The target is a DUF6314 domain-containing protein from Rhodobacterales: MITLDDFAGMWRLSRHIEDALAGGTARLEGYCRFDRDGEGLLCTEGGTLTVPGQASLSAERRYLWRSDPAGIAVFFDDGRFFHRFDPNAAIPRADHDCAPDAYAVRYDFSGWPLWTAEWRVKGPRKDYVSVSQFSRRRRSPEADDRPCRD

The starting binder is a nanobody: EVQLVESGGGLVQPGRSLTLSCAASGFEVSEYFVGWYRQAPGKQRELVAAINFRSKAYADSVKGRFTISRDNAKNSIYLQMNSLRPEDTALYYCAILKWYFFVFVNEGGAYYWGQGTQVTVSS

A model of the two together, with the target as the first chain:
């Protein structure tokens, strides 16, 4: 149903972070772009990170996404394994231990092509929730019909 | 013991480039928020760039001109500074940042500081 190739292209990204330890929030508004990268995709997130009462920052992340028999495997951009999820499971989820911290993600693809990722992170000095919403840019009548003449 | 040793500062002409280095010991740079602050004469110390295991962040004033990077094998972080301007003149500090952006955007945003390396951009 959902395969790795379905993620390819540009997504609008809206992220909200609730930090229970610091007692505050942060927001990221930007994009996530999946470019072809050999047999997989290079996921590039970018955007403006805003904390109330402070100057904004430009933030970015990169991941490598790969298909395998169990679903989609996600790696940091240096090749270390991060987590794996099945996009067609009833509740796509994964854990990642980075001792002493624990990371857990829940994905929701039920509203495809609108989808979300919720990360919960707990450790001795971390206690936050990050909810990311991904959506396609609006449909263009010319999107599939435009000749590739660059 | 935690140590941060900056190097690579100097006097350069506008439009030129410099690379700052920060050699860390006593902790693994891959496991923390680490980054660069700068302080110009008469101004408050400000965040320039930060990096952790998966994310980078930049002040708007340097986005597109400066690049932060990390070499885990050398336990070091770097700041590539391109298209330098007189406004970039400052003492640049390597720092271990408090592990969320809320805290490190103000003067209390770091656990540890290096001694700094001077960057002067003038004709």
């Amino acid at each position: 149903m959902i395969t790795l190739d379905d993620f390819a292209g540009m997504w609008r990204l809206s992220r909200h972070i609730e930090d229970a330890l610091a007692g505050g929030t942060a927001r990221l508004e930007g994009y996530c772009r999946f470019d072809r990268d050999g047999e997989g995709l290079l996921c590039t997130e970018g955007g403006t990170l805003t904390v109330p009462g402070q100057a904004s920052l430009s933030a970015e992340r990169r991941y490598l996404w790969r298909s395998d028999p169990a679903g989609i495997a996600v790696f940091f951009d240096d090749g270390r394994f991060f987590h794996r999820f099945d996009p067609n499971a009833a509740i796509p989820r994964a854990d990642h231990d980075c001792a002493p911290d624990a990371y857990a993600v829940r994905y929701d693809f039920s509203g495809w092509p609108l989808w979300t990722a919720e990360w919960r992170v707990k450790g001795p000095r971390k206690d936050y929730v990050s909810v990311s919403q991904f959506s396609r840019r609006r449909r263009s009548p010319e999107a599939d019909d435009r000749p590739c003449r660059d | 013991e935690v140590q941060l040793v900056e190097s690579g500062g100097g006097l350069v002409q506008p439009g030129r480039s410099l690379t700052l280095s920060c050699a860390a010991s006593g902790f693994e740079v891959s496991e923390y928020f680490v980054g660069w602050y700068r302080q110009a004469p008469g101004k408050q110390r400000e965040l320039v760039a930060a990096i952790n295991f998966r994310s980078k962040a930049y002040a708007d004033s340097v986005k597109g001109r400066f690049t932060i990077s990390r070499d885990n094998a050398k336990n070091s972080i770097y700041l590539q500074m391109n298209s330098l301007r007189p406004e970039d003149t400052a003492l640049y500090y390597c720092a271990i940042l408090k592990w969320y952006f809320f805290v490190f955007v103000n003067e209390g945003g770091a656990y540890y500081w290096g001694q700094g390396t001077q960057v002067t951009v003038s004709s």

The site spans target strands and loops, including a stretch of backbone at S58 and E60, nonpolar residues such as A22, L49 and V51, and the basic R61, R125 and K126. Numbering is sequential along each chain, without an antibody scheme. Every structure is predicted and every effect comes from comparing modelled interfaces, so nothing here is measured.

## Variant 1

Binder K56 pairs backbones with target E60 and rests against it, while Y100 touches target D19. What follows from K to L at position 56 and Y to N at position 100?

Result: The variant underperforms in silico, so the starting nanobody remains the working design. L56 keeps only the backbone bond, N100 grazes target Y128, and binder R54 and S55 lose hydrogen bonds. Either substitution could be responsible.

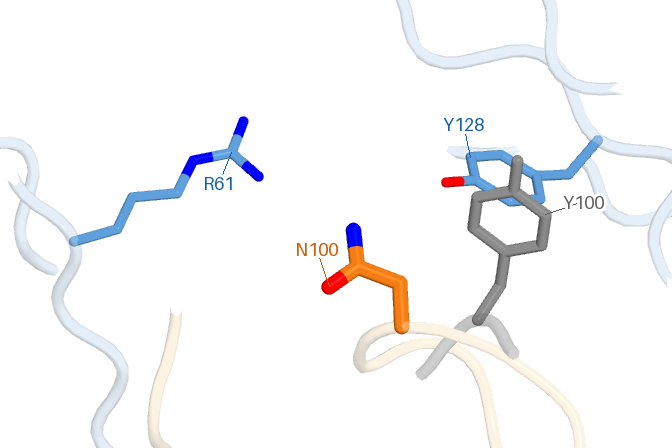
Y to N at position 100 near target R61 and Y128, with the old side chain (gray) overlaid on the new pose, the new one orange and the target blue. Only one of the repeated predictions is pictured each time, with dashes for its possible hydrogen bonds; a bond that most other predictions lack is treated as absent in the text.

## Variant 2

In CDR3, F102 lies against target D19, A22, T25, A26 and V51. What does F to N at position 102 do?

Result: Predicted affinity is lower. N102 leaves that patch and hydrogen-bonds to target Y128, probably a poor exchange for broad nonpolar contact.

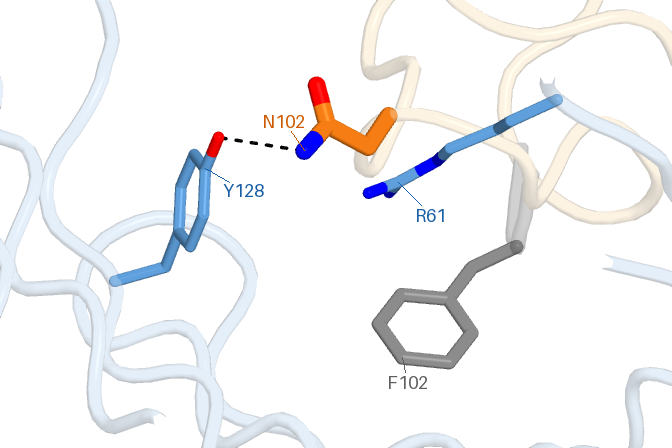
F to N at position 102, overlaid on the new pose near target R61 and Y128.

## Variant 3

In CDR2, F53 touches target F76 and Y103. What if F to M at position 53 accompanies F to N at position 102?

Result: The modelled interface deteriorates sharply. The binder cannot be placed reliably, so no contacts are available to explain the drop.

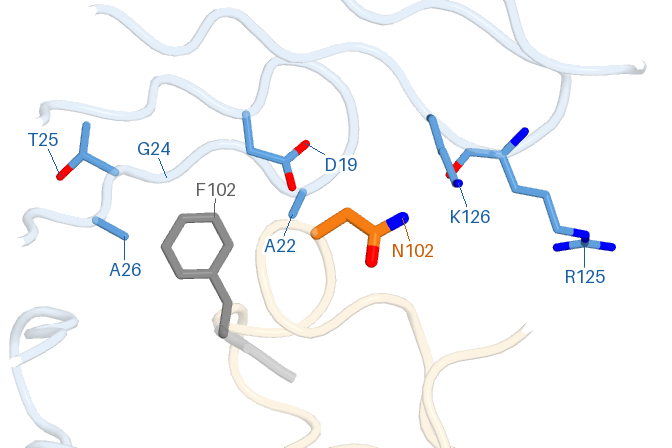
F to N at position 102, overlaid on the earlier pose near target D19, A22 and T25.

## Variant 4

Binder S55 hydrogen-bonds to target R61, and W99 leans on target R125 and K126. How do S to L at position 55 and W to Y at position 99 fare?

Result: The pair outperforms in silico and enters the working design. L55 makes little contact, but Y99 settles against target L21 and A22. Binder Y32 now meets target R125, and the V103 backbone bonds to target Q54. This rearrangement may explain the gain, though neither substitution is isolated.

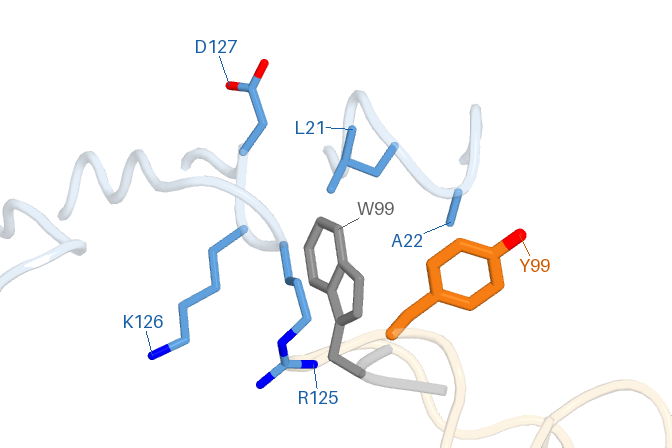
W to Y at position 99, with target L21, A22, R125 and K126.

## Variant 5

Binder R54 hydrogen-bonds to target Y63 and Y128, touches F82 and sits near R61. What comes of R to N at position 54?

Result: Predicted affinity is higher, and the substitution is kept. N54 nestles against target R61, Y63 and F76, still bonding to Y63. The neutral amide probably relieves repulsion between the two arginines.

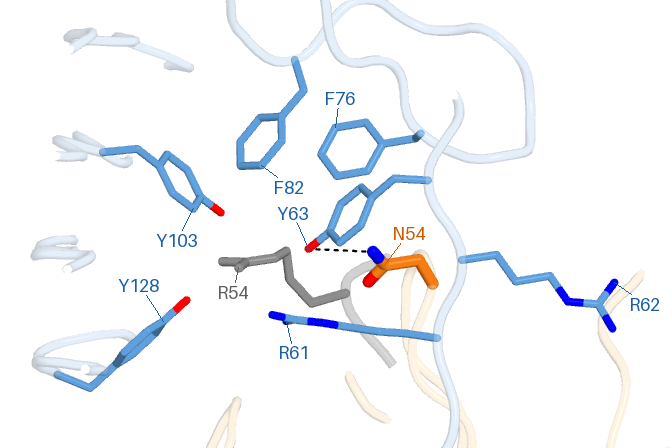
R to N at position 54, with target R61, Y63 and F76.

## Variant 6

Binder L55 now rests on target R61, while A57 only brushes target S58 and A59. What happens with L to M at position 55 and A to L at position 57?

Result: The modelled interface improves, and both are carried forward. M55 stays on target R61, while binder L57 reaches target L49 and A59. That added nonpolar contact is a plausible cause, although methionine may contribute.

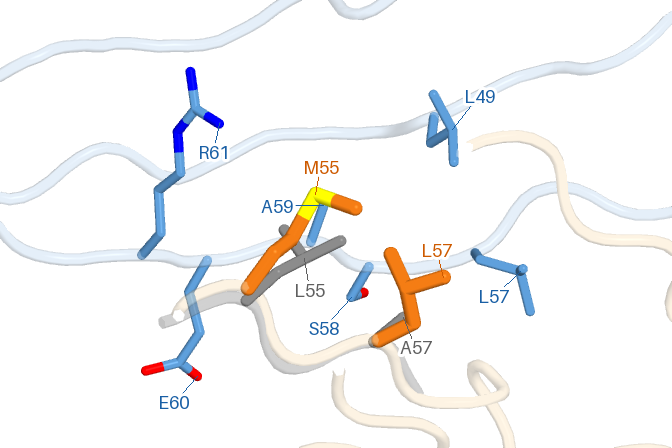
L to M at position 55 and A to L at position 57, with target L49, A59 and R61.

## Variant 7

In CDR3, F104 skims target V51 and Q54. Does F to N at position 104 matter?

Result: Predicted affinity is about the same, and the working design stands. N104 grazes target Q54, and binder K63 gains a salt bridge to target E60. The ring seems to contribute little.

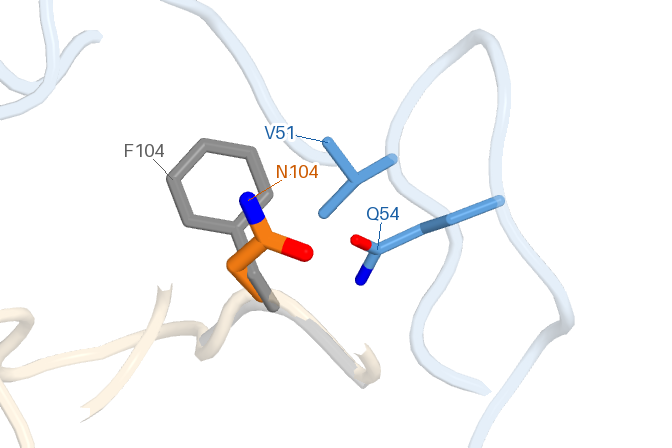
F to N at position 104, with target V51 and Q54.

## Variant 8

Binder F102 covers target D19, A22, G24, T25, A26 and V51. What is the effect of F to Y at position 102?

Result: The predicted effect is neutral, so F102 stays. Tyrosine covers the same patch apart from A26, suggesting that its hydroxyl adds little.

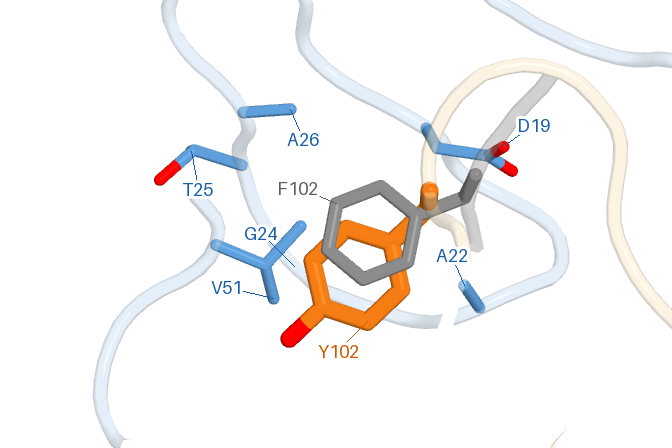
F to Y at position 102, with target D19, A22 and V51.

## Variant 9

Binder M55 lies on target R61, and F104 remains peripheral. What about M to L at position 55 with F to L at position 104?

Result: This variant outperforms in silico and becomes the working design. Both leucines touch what their predecessors did. Binder N54 switches its hydrogen bond from target Y63 to the R62 backbone, while contacts with target F76 and K126 are lost. These shifts do not clearly explain the gain.

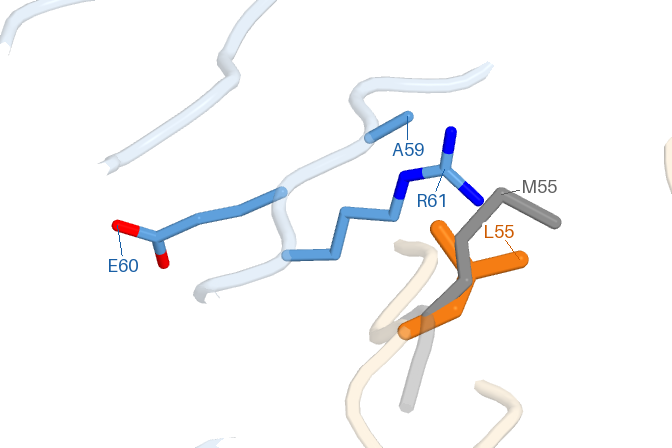
M to L at position 55, with target A59, E60 and R61.

## Variant 10

Binder F53 now rests on target R80, and Y111 scarcely reaches target R125. How do F to E at position 53 and Y to I at position 111 compare?

Result: The variant holds level in silico and is set aside. E53 touches target F76 and forms a salt bridge with K126, I111 has no stable contact, and binder D60 loses its bond to target S56. Gains and losses may cancel.

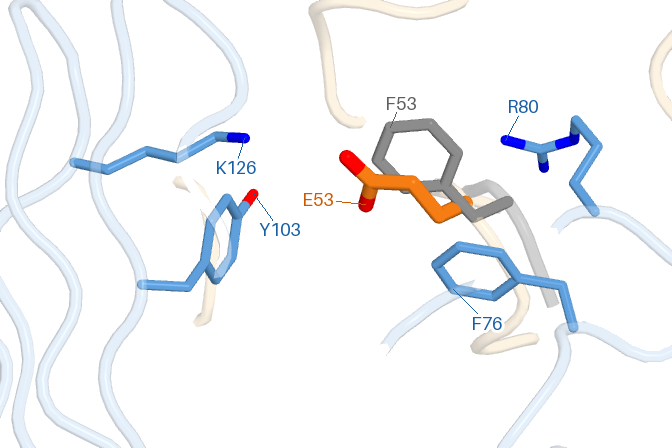
F to E at position 53, with target F76, R80 and K126.

## Variant 11

Binder Y58 pairs backbones with target S58, and F101 contacts target R15, I17, R61 and Y128. What do Y to G at position 58 and F to Y at position 101 bring?

Result: Predicted affinity hardly moves, and neither is kept. G58 preserves the pairing, which apparently needs no side chain. Y101 hydrogen-bonds to target R15 and R61, while binder D60 and K63 lose contacts with target S58.

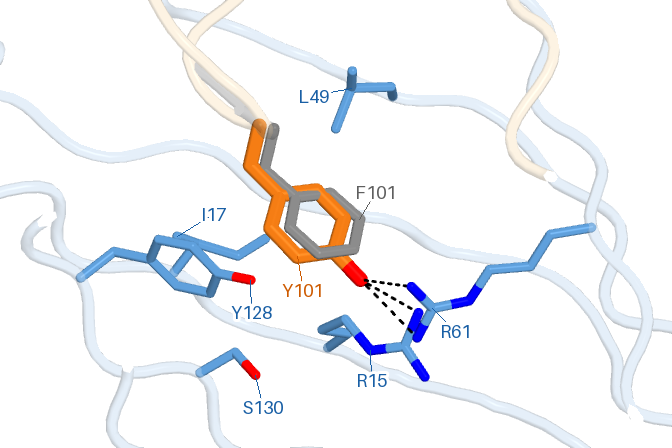
F to Y at position 101, with target R15, I17, R61 and Y128.

## Variant 12

Binder V105 touches target Q54 and L57, bonding to Q54 through its own backbone. What does V to M at position 105 change?

Result: The modelled interface is comparable, so V105 remains. Methionine keeps those contacts and adds target A55, suggesting that valine already supplies what matters.

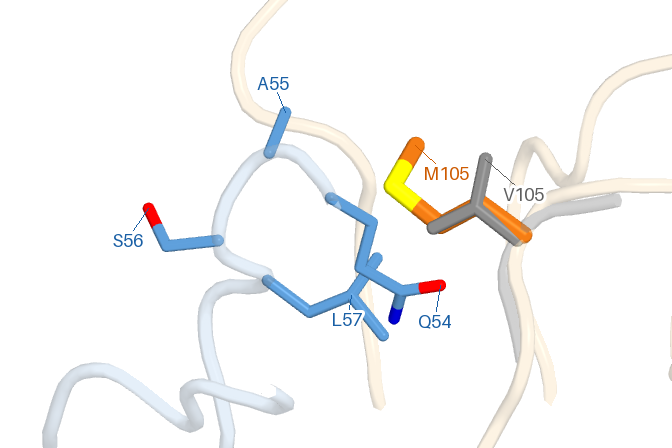
V to M at position 105, with target Q54, A55 and L57.

## Variant 13

Binder L57 sits against target L49 and A59, while binder A59 grazes target L57. What follows from L to S at position 57 and A to L at position 59?

Result: The predicted effect is negligible, and the working design is unchanged. S57 loses most contact, but binder L59 meets target L57 and binder V103 reaches target L49, possibly compensating.

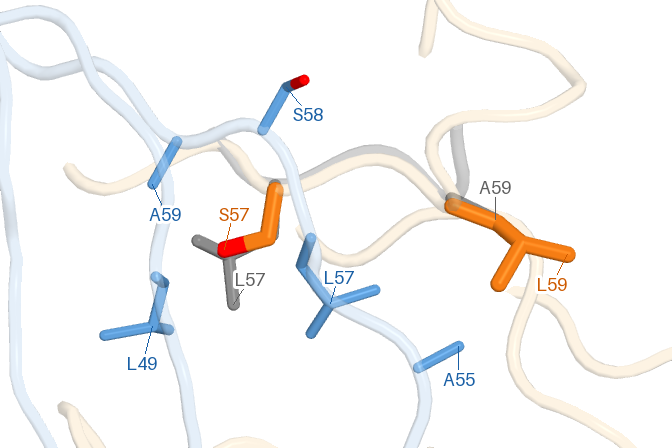
L to S at position 57 and A to L at position 59, with target L49, L57 and A59.

## Variant 14

Binder F102 spans target D19, A22, G24, T25 and V51. How does F to V at position 102 fare?

Result: It performs similarly in silico and is not adopted. Valine reaches the same residues, so an aromatic ring appears unnecessary.

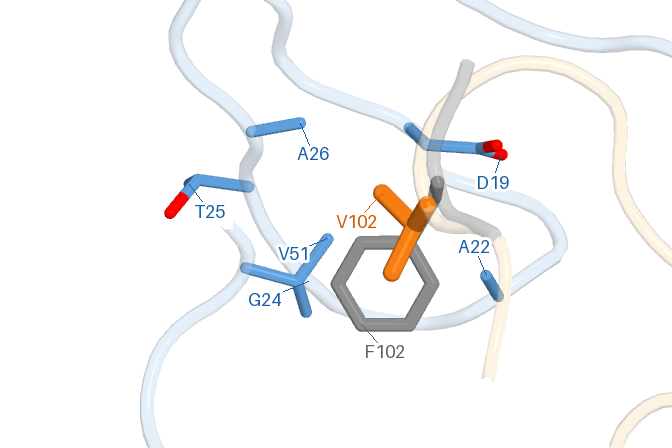
F to V at position 102, with target A22, T25 and V51.

## Variant 15

Binder L55 contacts target R61, and F102 occupies the patch around target A22. What happens with L to K at position 55 and F to L at position 102?

Result: The predicted effect is negative, and both are dropped. L102 keeps the patch and adds a backbone bond to target D19, while K55 puts positive charge beside target R61. Since valine is tolerated at 102, repulsion is the likelier cause.

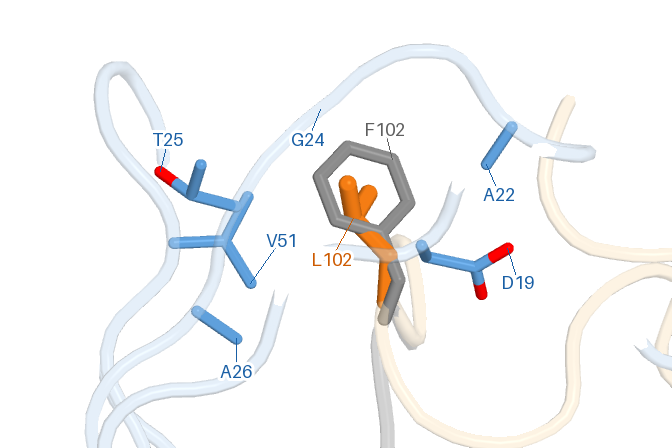
F to L at position 102, with target D19, A22 and V51.

## Variant 16

Binder L57 touches target L49 and A59, and F101 lies among target R15, I17, R61 and Y128. What comes of L to P at position 57 and F to I at position 101?

Result: Predicted affinity is lower, so neither is retained. P57 makes only glancing contact, and I101 loses target R15 and R61. Proline may strain the paired backbone, or the missing ring may matter.

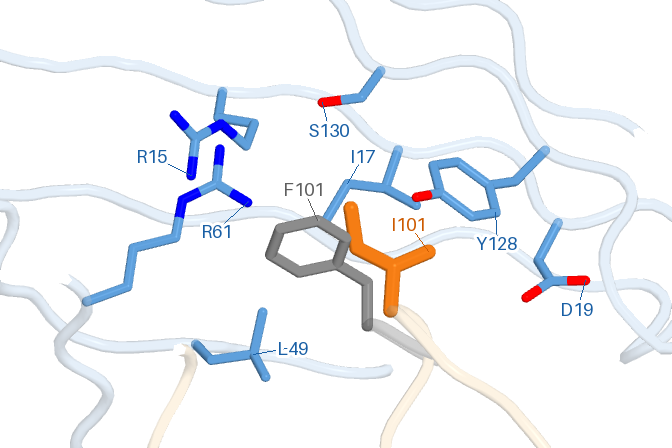
F to I at position 101, with target R15, I17, R61 and Y128.

## What this target wants

The best design is variant 9, with far higher predicted affinity than the start. It carries N54, L55, L57, Y99 and L104: EVQLVESGGGLVQPGRSLTLSCAASGFEVSEYFVGWYRQAPGKQRELVAAINFNLKLYADSVKGRFTISRDNAKNSIYLQMNSLRPEDTALYYCAILKYYFFVLVNEGGAYYWGQGTQVTVSS

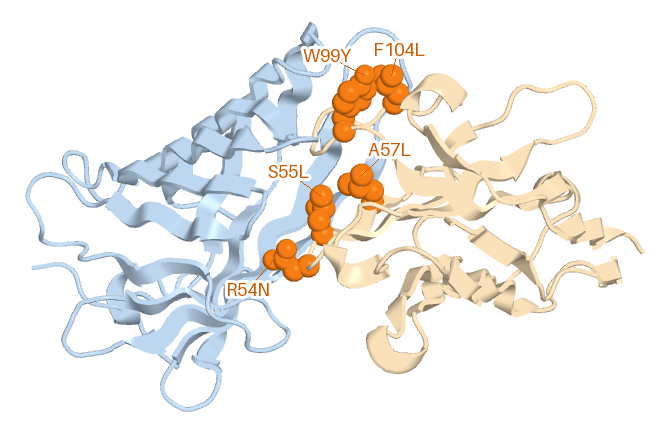
The final complex, with the target pale blue, the binder pale orange and side chains that differ from the start as orange spheres.

The predictions favor a CDR2 whose backbone at 56 and 58 pairs with target E60 and S58. Beside target R61 they favor uncharged residues: asparagine at 54, the only gain isolated to one substitution, and leucine at 55. Leucine at 57 suits target L49 and A59, though nearby nonpolar contacts may stand in for it.

In CDR3, the favored pattern is tyrosine at 99 against target L21 and A22, an aromatic ring at 101, a largely nonpolar side chain at 102, and backbone bonds from 103 and 105 to target Q54. Position 104 appears permissive. The predictions argue against positive charge near target R61, asparagine at 102 and, less certainly, proline at 57.